# Designing a minibinder for a GAF domain-containing protein

The target is a GAF domain-containing protein from Terriglobia.

Target sequence: MSRVKELEQRLEHTEQQLRLLQKISRFMVRDLSLAGVLEDVVSLVVEFMECDSCLLYLRQDQELVLCASNNPQPQTIGQVRLKLGEGLTGWVAHECRLLSISREAYLDPRFKHFHDLPEDAYEAFLSAPVIGRNRVTGVINVQHREPHFHSGGEMELLTTVGEQIGCLVALANHQVPDLVMTSARER

Starting binder: SKGEEAIDEYIQMLMNMIEEGVSEEDSRKEMADFAERLEKEGISPIEIAKMMLMFEFFIAPQFR

The two are predicted to dock like this:
Amino acid sequence: MSRVKELEQRLEHTEQQLRLLQKISRFMVRDLSLAGVLEDVVSLVVEFMECDSCLLYLRQDQELVLCASNNPQPQTIGQVRLKLGEGLTGWVAHECRLLSISREAYLDPRFKHFHDLPEDAYEAFLSAPVIGRNRVTGVINVQHREPHFHSGGEMELLTTVGEQIGCLVALANHQVPDLVMTSARER
Amino acid sequence: SKGEEAIDEYIQMLMNMIEEGVSEEDSRKEMADFAERLEKEGISPIEIAKMMLMFEFFIAPQFR
Repeated sequence: MSRVKELEQRLEHTEQQLRLLQKISRFMVRDLSLAGVLEDVVSLVVEFMECDSCLLYLRQDQELVLCASNNPQPQTIGQVRLKLGEGLTGWVAHECRLLSISREAYLDPRFKHFHDLPEDAYEAFLSAPVIGRNRVTGVINVQHREPHFHSGGEMELLTTVGEQIGCLVALANHQVPDLVMTSARER
Repeated sequence: SKGEEAIDEYIQMLMNMIEEGVSEEDSRKEMADFAERLEKEGISPIEIAKMMLMFEFFIAPQFR
């Protein structure tokens, strides 16, 4: 009885590690463009944080351009643009600080309703700057439809993801115009 | 190819970390050293970034 339970626990742990390594291997062997990697990162954030929305903006001059989303509305990628300092997202970019709002984010004084984004449908907002070469190069947003208290682990994860995206963009020599033009250029 | 060899080395490094039960601090140092070496070898920044992200999402939490 005790021996059987011990073997079952060892088997479960081994199966979990195998599934984990298989998932990593599948992700690594995919031949993805920068845009494809950013879309996969957004999908992983949604899976890991169990959020309803994840939006990734990259900085182009004085604007933040939407470059990846888990729920891409037609014609939003490359079309939605925010000014630095504008709204919750622009505030994060301007202050270079993580922002956590657990409920009623649409009541925050910094909130701005953007015509093409249904941000007022979400209660909770967690946002981290994307940082490359010690500069803000974008913002990543996570939103929940219900009130959500962000754990220290969730805040740390999103902060780290923002830093990794910033490093990727800086090293890959890919430009924000290339990301926003990917679909048009493919023809 | 270099990219395929780098992926194989990465998976092997992750397996070794799990088997040895390294500390979170040691796992992060090993990952950082690995990424630096691949950068110097000319491995694509995209491939390195994918490795760093997979480490952060799936591997680093296991060593806390």

Every structure and binding outcome here is a computational prediction, not a measurement.

## The hydrophobic center and its edges

How do the binder mutations L14->F in helix 1, F58->E in helix 3 and R64->E in the tail affect the starting design?

Result: The design ranks worse and has no reliable pose, so the start remains the working design. Binder L14 contacts target L21 and I24, while F58 sits among target L20, K23, I24, L44 and F48. A charge in that mostly nonpolar patch is a plausible cost, though the mutations are not tested separately.

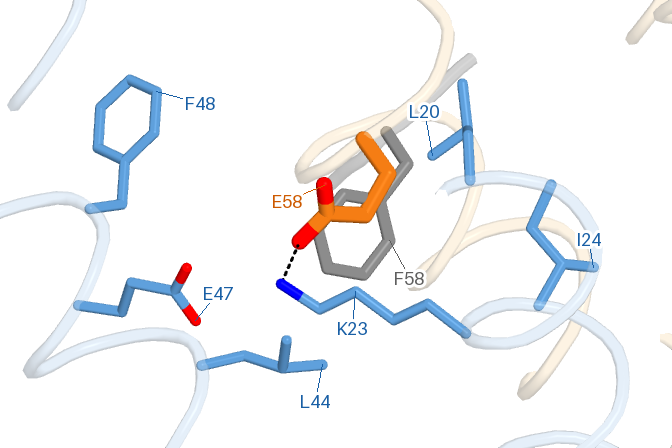
F58->E, with the old side chain gray, the new one orange, and target residues including L20, I24, L44 and F48 blue. Only one of the repeated predictions is pictured each time, with dashes for its possible hydrogen bonds; the text goes by what most predictions agree on, which may be fewer bonds.

What happens with I7->A, M51->F and L53->F?

Result: Predicted affinity decreases, and the binder's placement is uncertain. Originally, I7 and M51 meet target M28, and L53 meets target V41 and Q164. Alanine may leave a gap, while the rigid rings may crowd their neighbors.

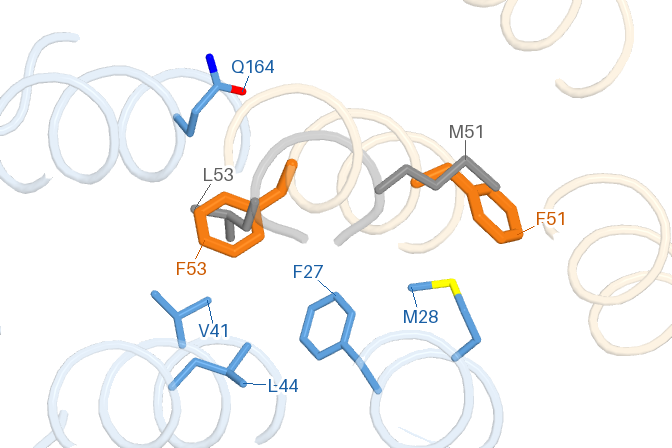
L53->F and M51->F with target M28, V41 and Q164.

How does a design with M15->V, L53->Q and F58->Y fare?

Result: It underperforms in silico, without a dependable pose. Valine shortens the side chain facing target L21. The other mutations bring polar groups toward target V41 and the patch around L44, where they may lack hydrogen-bond partners.

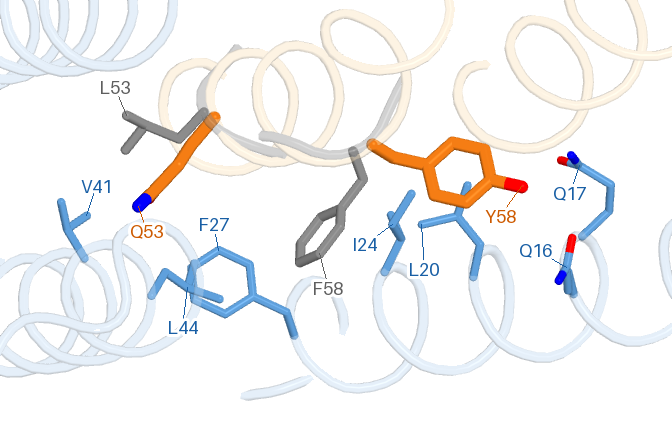
F58->Y and L53->Q overlaid on the working design's pose, with target L20, I24, V41 and L44.

What do I46->M, E47->A and E56->I do in helix 3?

Result: The predicted effect is negative. Binder I46 only grazes the region around target L34 and L168, E47 grazes target M28, and E56 rests against target T160. With no trustworthy new pose, these contacts do not explain the loss.

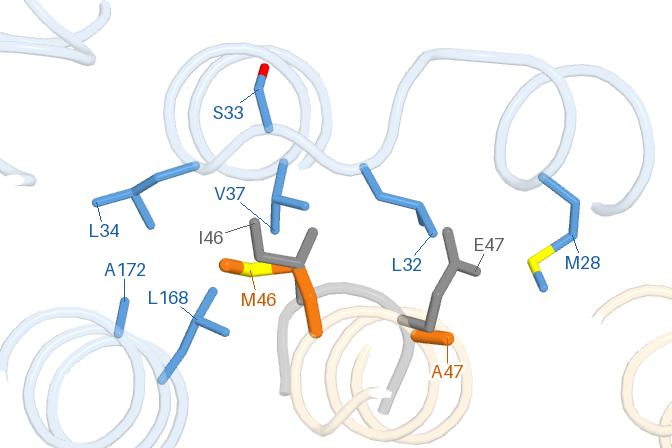
I46->M and E47->A with target M28, L34, V37 and L168.

What follows from Y10->M, I11->Q and F58->V?

Result: This design ranks worse and cannot be placed reliably. In helix 1, Y10 contacts target M28, and I11 contacts target I24 and S25. A polar glutamine here, plus a small valine replacing the F58 ring, may leave target I24 poorly covered.

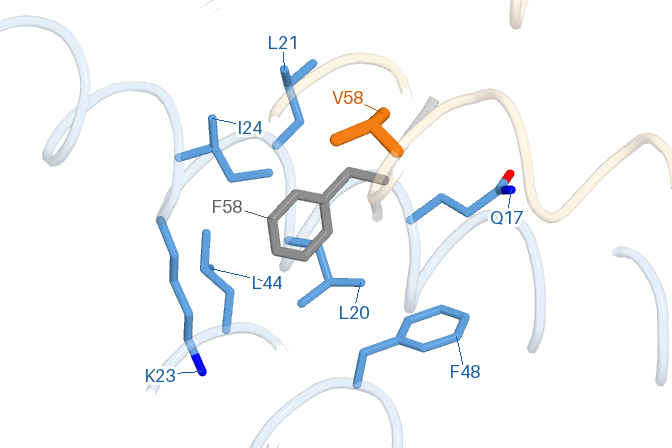
F58->V with target L20, I24, L44 and F48.

How do I11->W, M15->K and I46->S compare with the working design?

Result: The combination is predicted to be deleterious, leaving the pose unresolved. Tryptophan may be too bulky beside target I24 and S25. However, lysine also adds charge near target L21 and serine removes nonpolar surface at the edge, so the cause is unclear.

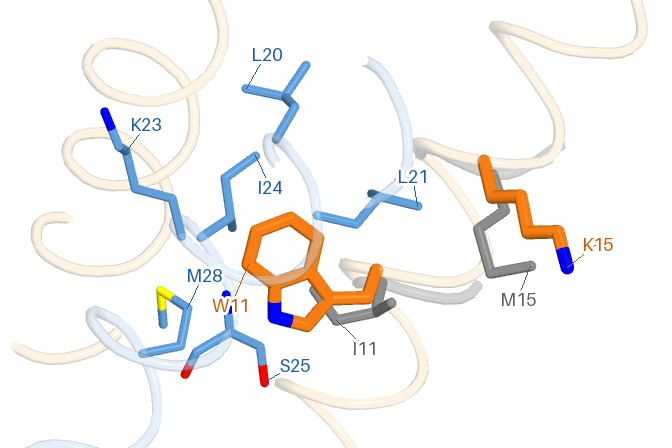
I11->W and M15->K overlaid on the working design's pose, with target L21, I24 and S25.

## The surface around target F27 and M28

What is the effect of I46->L, K50->L and R64->Y?

Result: Predicted affinity falls, and no clear pose emerges. Binder K50 lies along target F27, M28 and V37 and hydrogen-bonds to the backbone of target M28 and R30. Leucine cannot make those bonds and may be too short to compensate through packing.

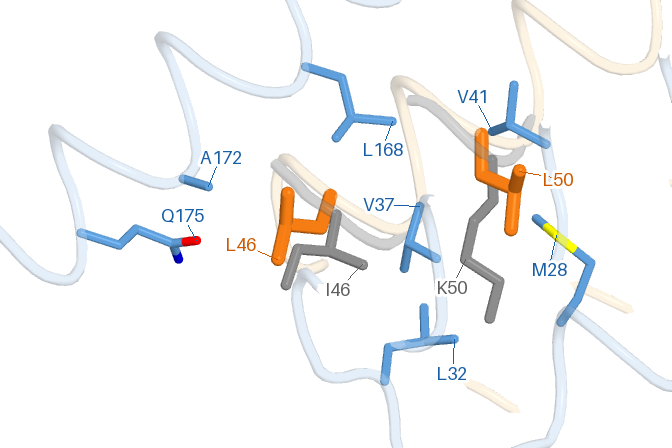
K50->L and I46->L with target M28, L32, V37 and L168.

Where do I7->K, L14->V and Q62->T leave the design?

Result: It ranks worse, with an uncertain binding position. Lysine puts charge beside target M28, and valine has less reach toward target L21 and I24. Threonine may also fall short of the hydrogen bond that Q62 makes with target Q17.

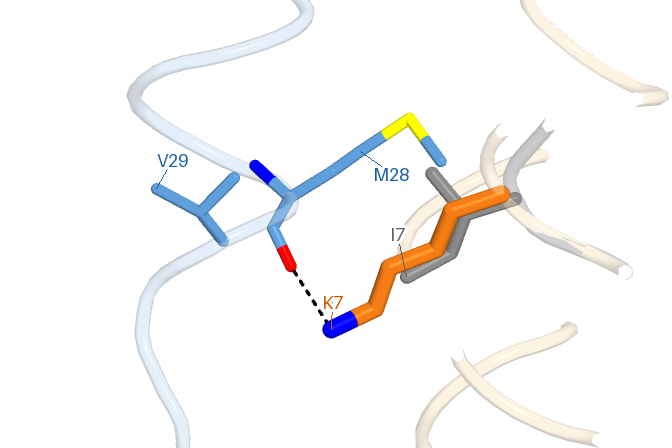
I7->K with target M28 and V29.

What about E47->M, M51->E and F58->L?

Result: The design underperforms in silico and lacks a credible pose. Glutamate replaces a nonpolar partner of target M28. Leucine keeps binder position 58 hydrophobic, but may not fill the space of a flat ring.

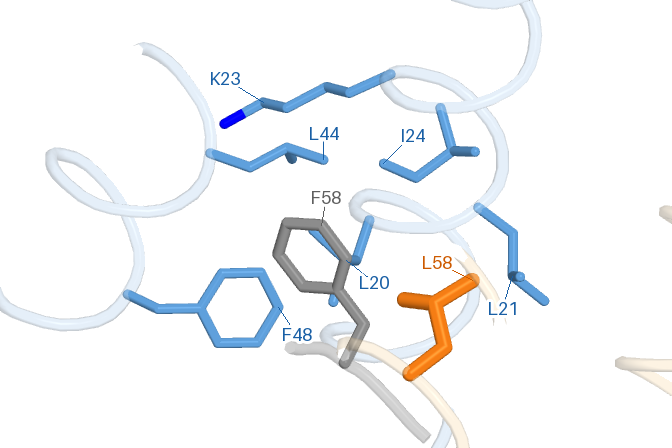
F58->L with target L20, I24, L44 and F48.

How does the binder respond to Y10->F, K50->R and M52->E?

Result: The set is predicted to be roughly neutral and is not kept. R50 hydrogen-bonds to the backbone of target F27, M28 and D31 and forms a salt bridge with target D40. Meanwhile, F10 loses steady contact, E52 scarcely reaches target Q164, and binder L14 and I59 leave target I24. The polar gains may be offset by lost packing.

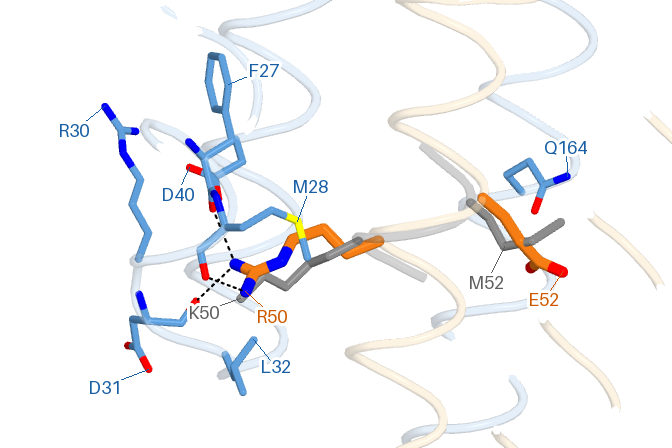
K50->R and M52->E with target F27, M28, D31, D40 and Q164.

What comes of I7->W, Y10->L and K50->W?

Result: The design ranks about the same, so the start is still the working design. W50 trades backbone hydrogen bonds for packing against target F27, V37, D40, V41 and L44, and W7 reaches target I24 as well as M28. L10 disengages, and binder L14, M51 and M54 lose target I24, M28 and L44, respectively. The large rings seem to redistribute packing without improving it.

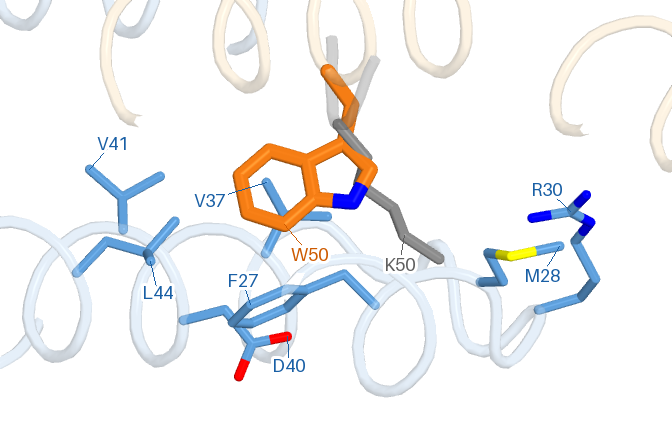
K50->W with target F27, V37, D40, V41 and L44.

How do I7->A, I46->L and E47->V perform together?

Result: Their predicted effect is negative, and the pose is unreliable. Binder positions 46 and 47 have little contact to lose, so trimming I7 away from target M28 is one possible cause. Valine's low helix propensity is another.

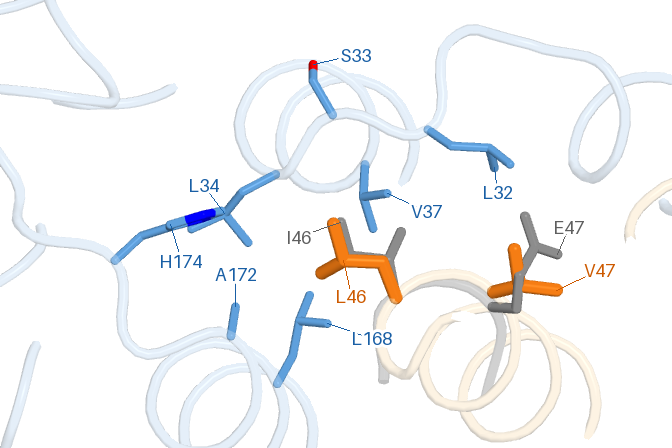
I46->L and E47->V with target L32, L34, V37 and L168.

## Helix 3 and the surface around target T160 and F48

What happens with M15->K, E47->A and E56->L?

Result: Predicted affinity increases, and this becomes the working design. Where E56 contacts target T160, L56 also reaches V161 and Q164. K15 keeps contact with target L21, and A47 has no steady partner. The pose shifts: binder I46 gains target A172 and A60 gains target F48, while K50 loses its bonds to the target backbone and F58 leaves target K23.

Leucine plausibly suits this partly nonpolar surface. The earlier design with E56->I ranks worse, so side-chain shape or the accompanying mutations probably matter too.

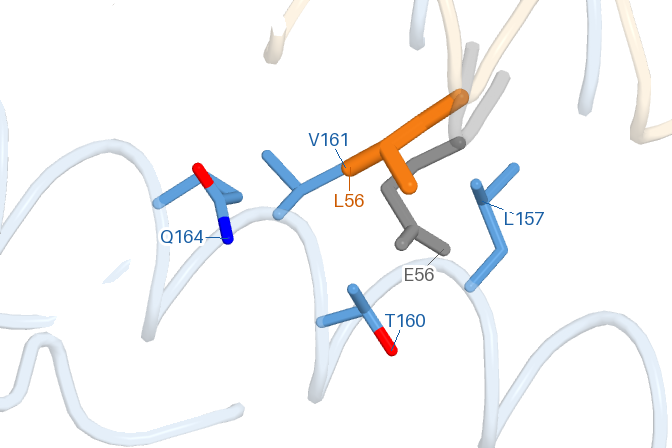
E56->L with target L157, T160, V161 and Q164.

What do I18->L, I46->E and P61->F do to this working design?

Result: The design ranks far better, and all three mutations carry forward. P61 contacts only target L20, whereas F61 spans target L20, E47 and F48. Binder L18 keeps target Q17 and L18 but not L21, and E46 gives up target A172.

Elsewhere, the backbones of binder F58 and Q62 gain hydrogen bonds to target Q17 and H13, respectively. F58 picks up target L21 as K15 loses it, and A49 leaves target L168. Replacing proline may both regularize the helix end and fill a hydrophobic site, although no design isolates that mutation.

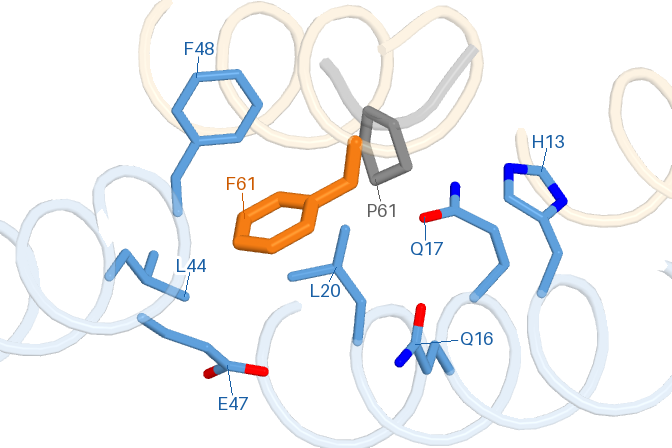
P61->F with target H13, Q17, L20, E47 and F48.

How does the design fare with P45->W, E46->M and F61->Y?

Result: Predicted affinity decreases sharply, with no dependable pose, and the mutations are dropped. Tryptophan may not fit where the compact P45 meets target L171. Tyrosine's hydroxyl may also be poorly accommodated among target L20, E47 and F48.

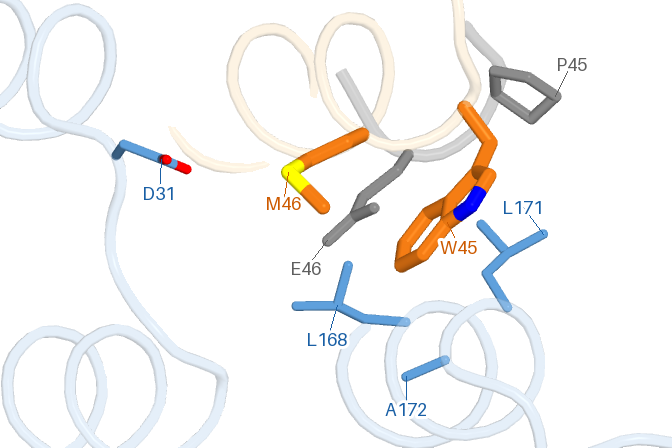
P45->W and E46->M overlaid on the working design's pose, with target L168, L171 and A172.

What is the effect of Y10->M, M54->F and F58->Q?

Result: This design ranks far worse. M10 loses target M28 and only brushes I24. F54 keeps target I24 and L44 but exchanges F27 for M28 and D40. Q58 hydrogen-bonds to target Q17 but loses the ring's contact with target L21. Binder L14 and L18 lose target I24 and L18, respectively, and Q62 loses its bond to target Q17, suggesting a disturbed fit across both helices.

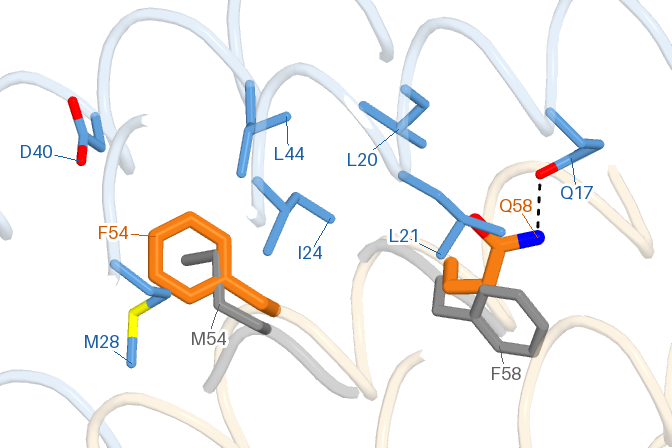
M54->F and F58->Q with target Q17, L21, I24, M28 and L44.

## The whole interface

The best design carries M15->K, I18->L, I46->E, E47->A, E56->L and P61->F. It ranks far better than the start, and its interface is predicted with confidence.

Final binder: SKGEEAIDEYIQMLKNMLEEGVSEEDSRKEMADFAERLEKEGISPEAIAKMMLMFLFFIAFQFR

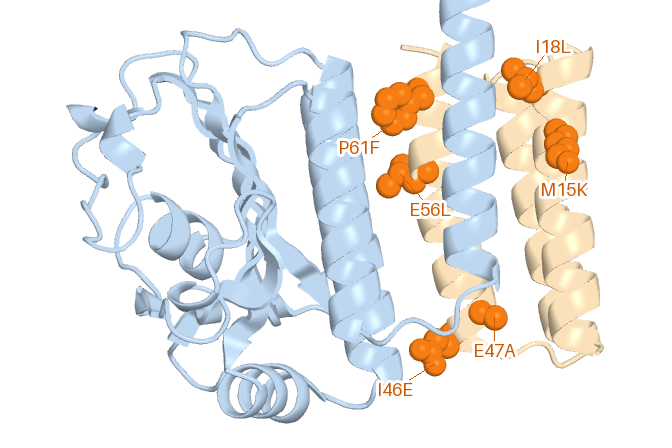
The final complex, with the target pale blue, the binder pale orange and side chains that differ from the start as orange spheres.

The predictions favor a largely hydrophobic binding face. In helix 1, binder I7, Y10, I11 and L14 cover target L21, I24 and M28. In helix 3, L53, M54 and the never-mutated F57 together cover target F27, V41, L44 and V161. The best design also has leucine at 56 against target T160, phenylalanines at 58 and 61 against target L21, L20 and F48, and hydrogen bonds from Q62 to target H13 and Q17.

Binder position 50 appears to accept a long or broad side chain, such as lysine, arginine or tryptophan, and peripheral positions 15 and 46 can carry charge. The predictions disfavor designs that replace F58, shrink I7, put polar residues at 11, 51 or 53, or enlarge 45 or 54. Because every design combines mutations, these preferences for individual positions remain inferences.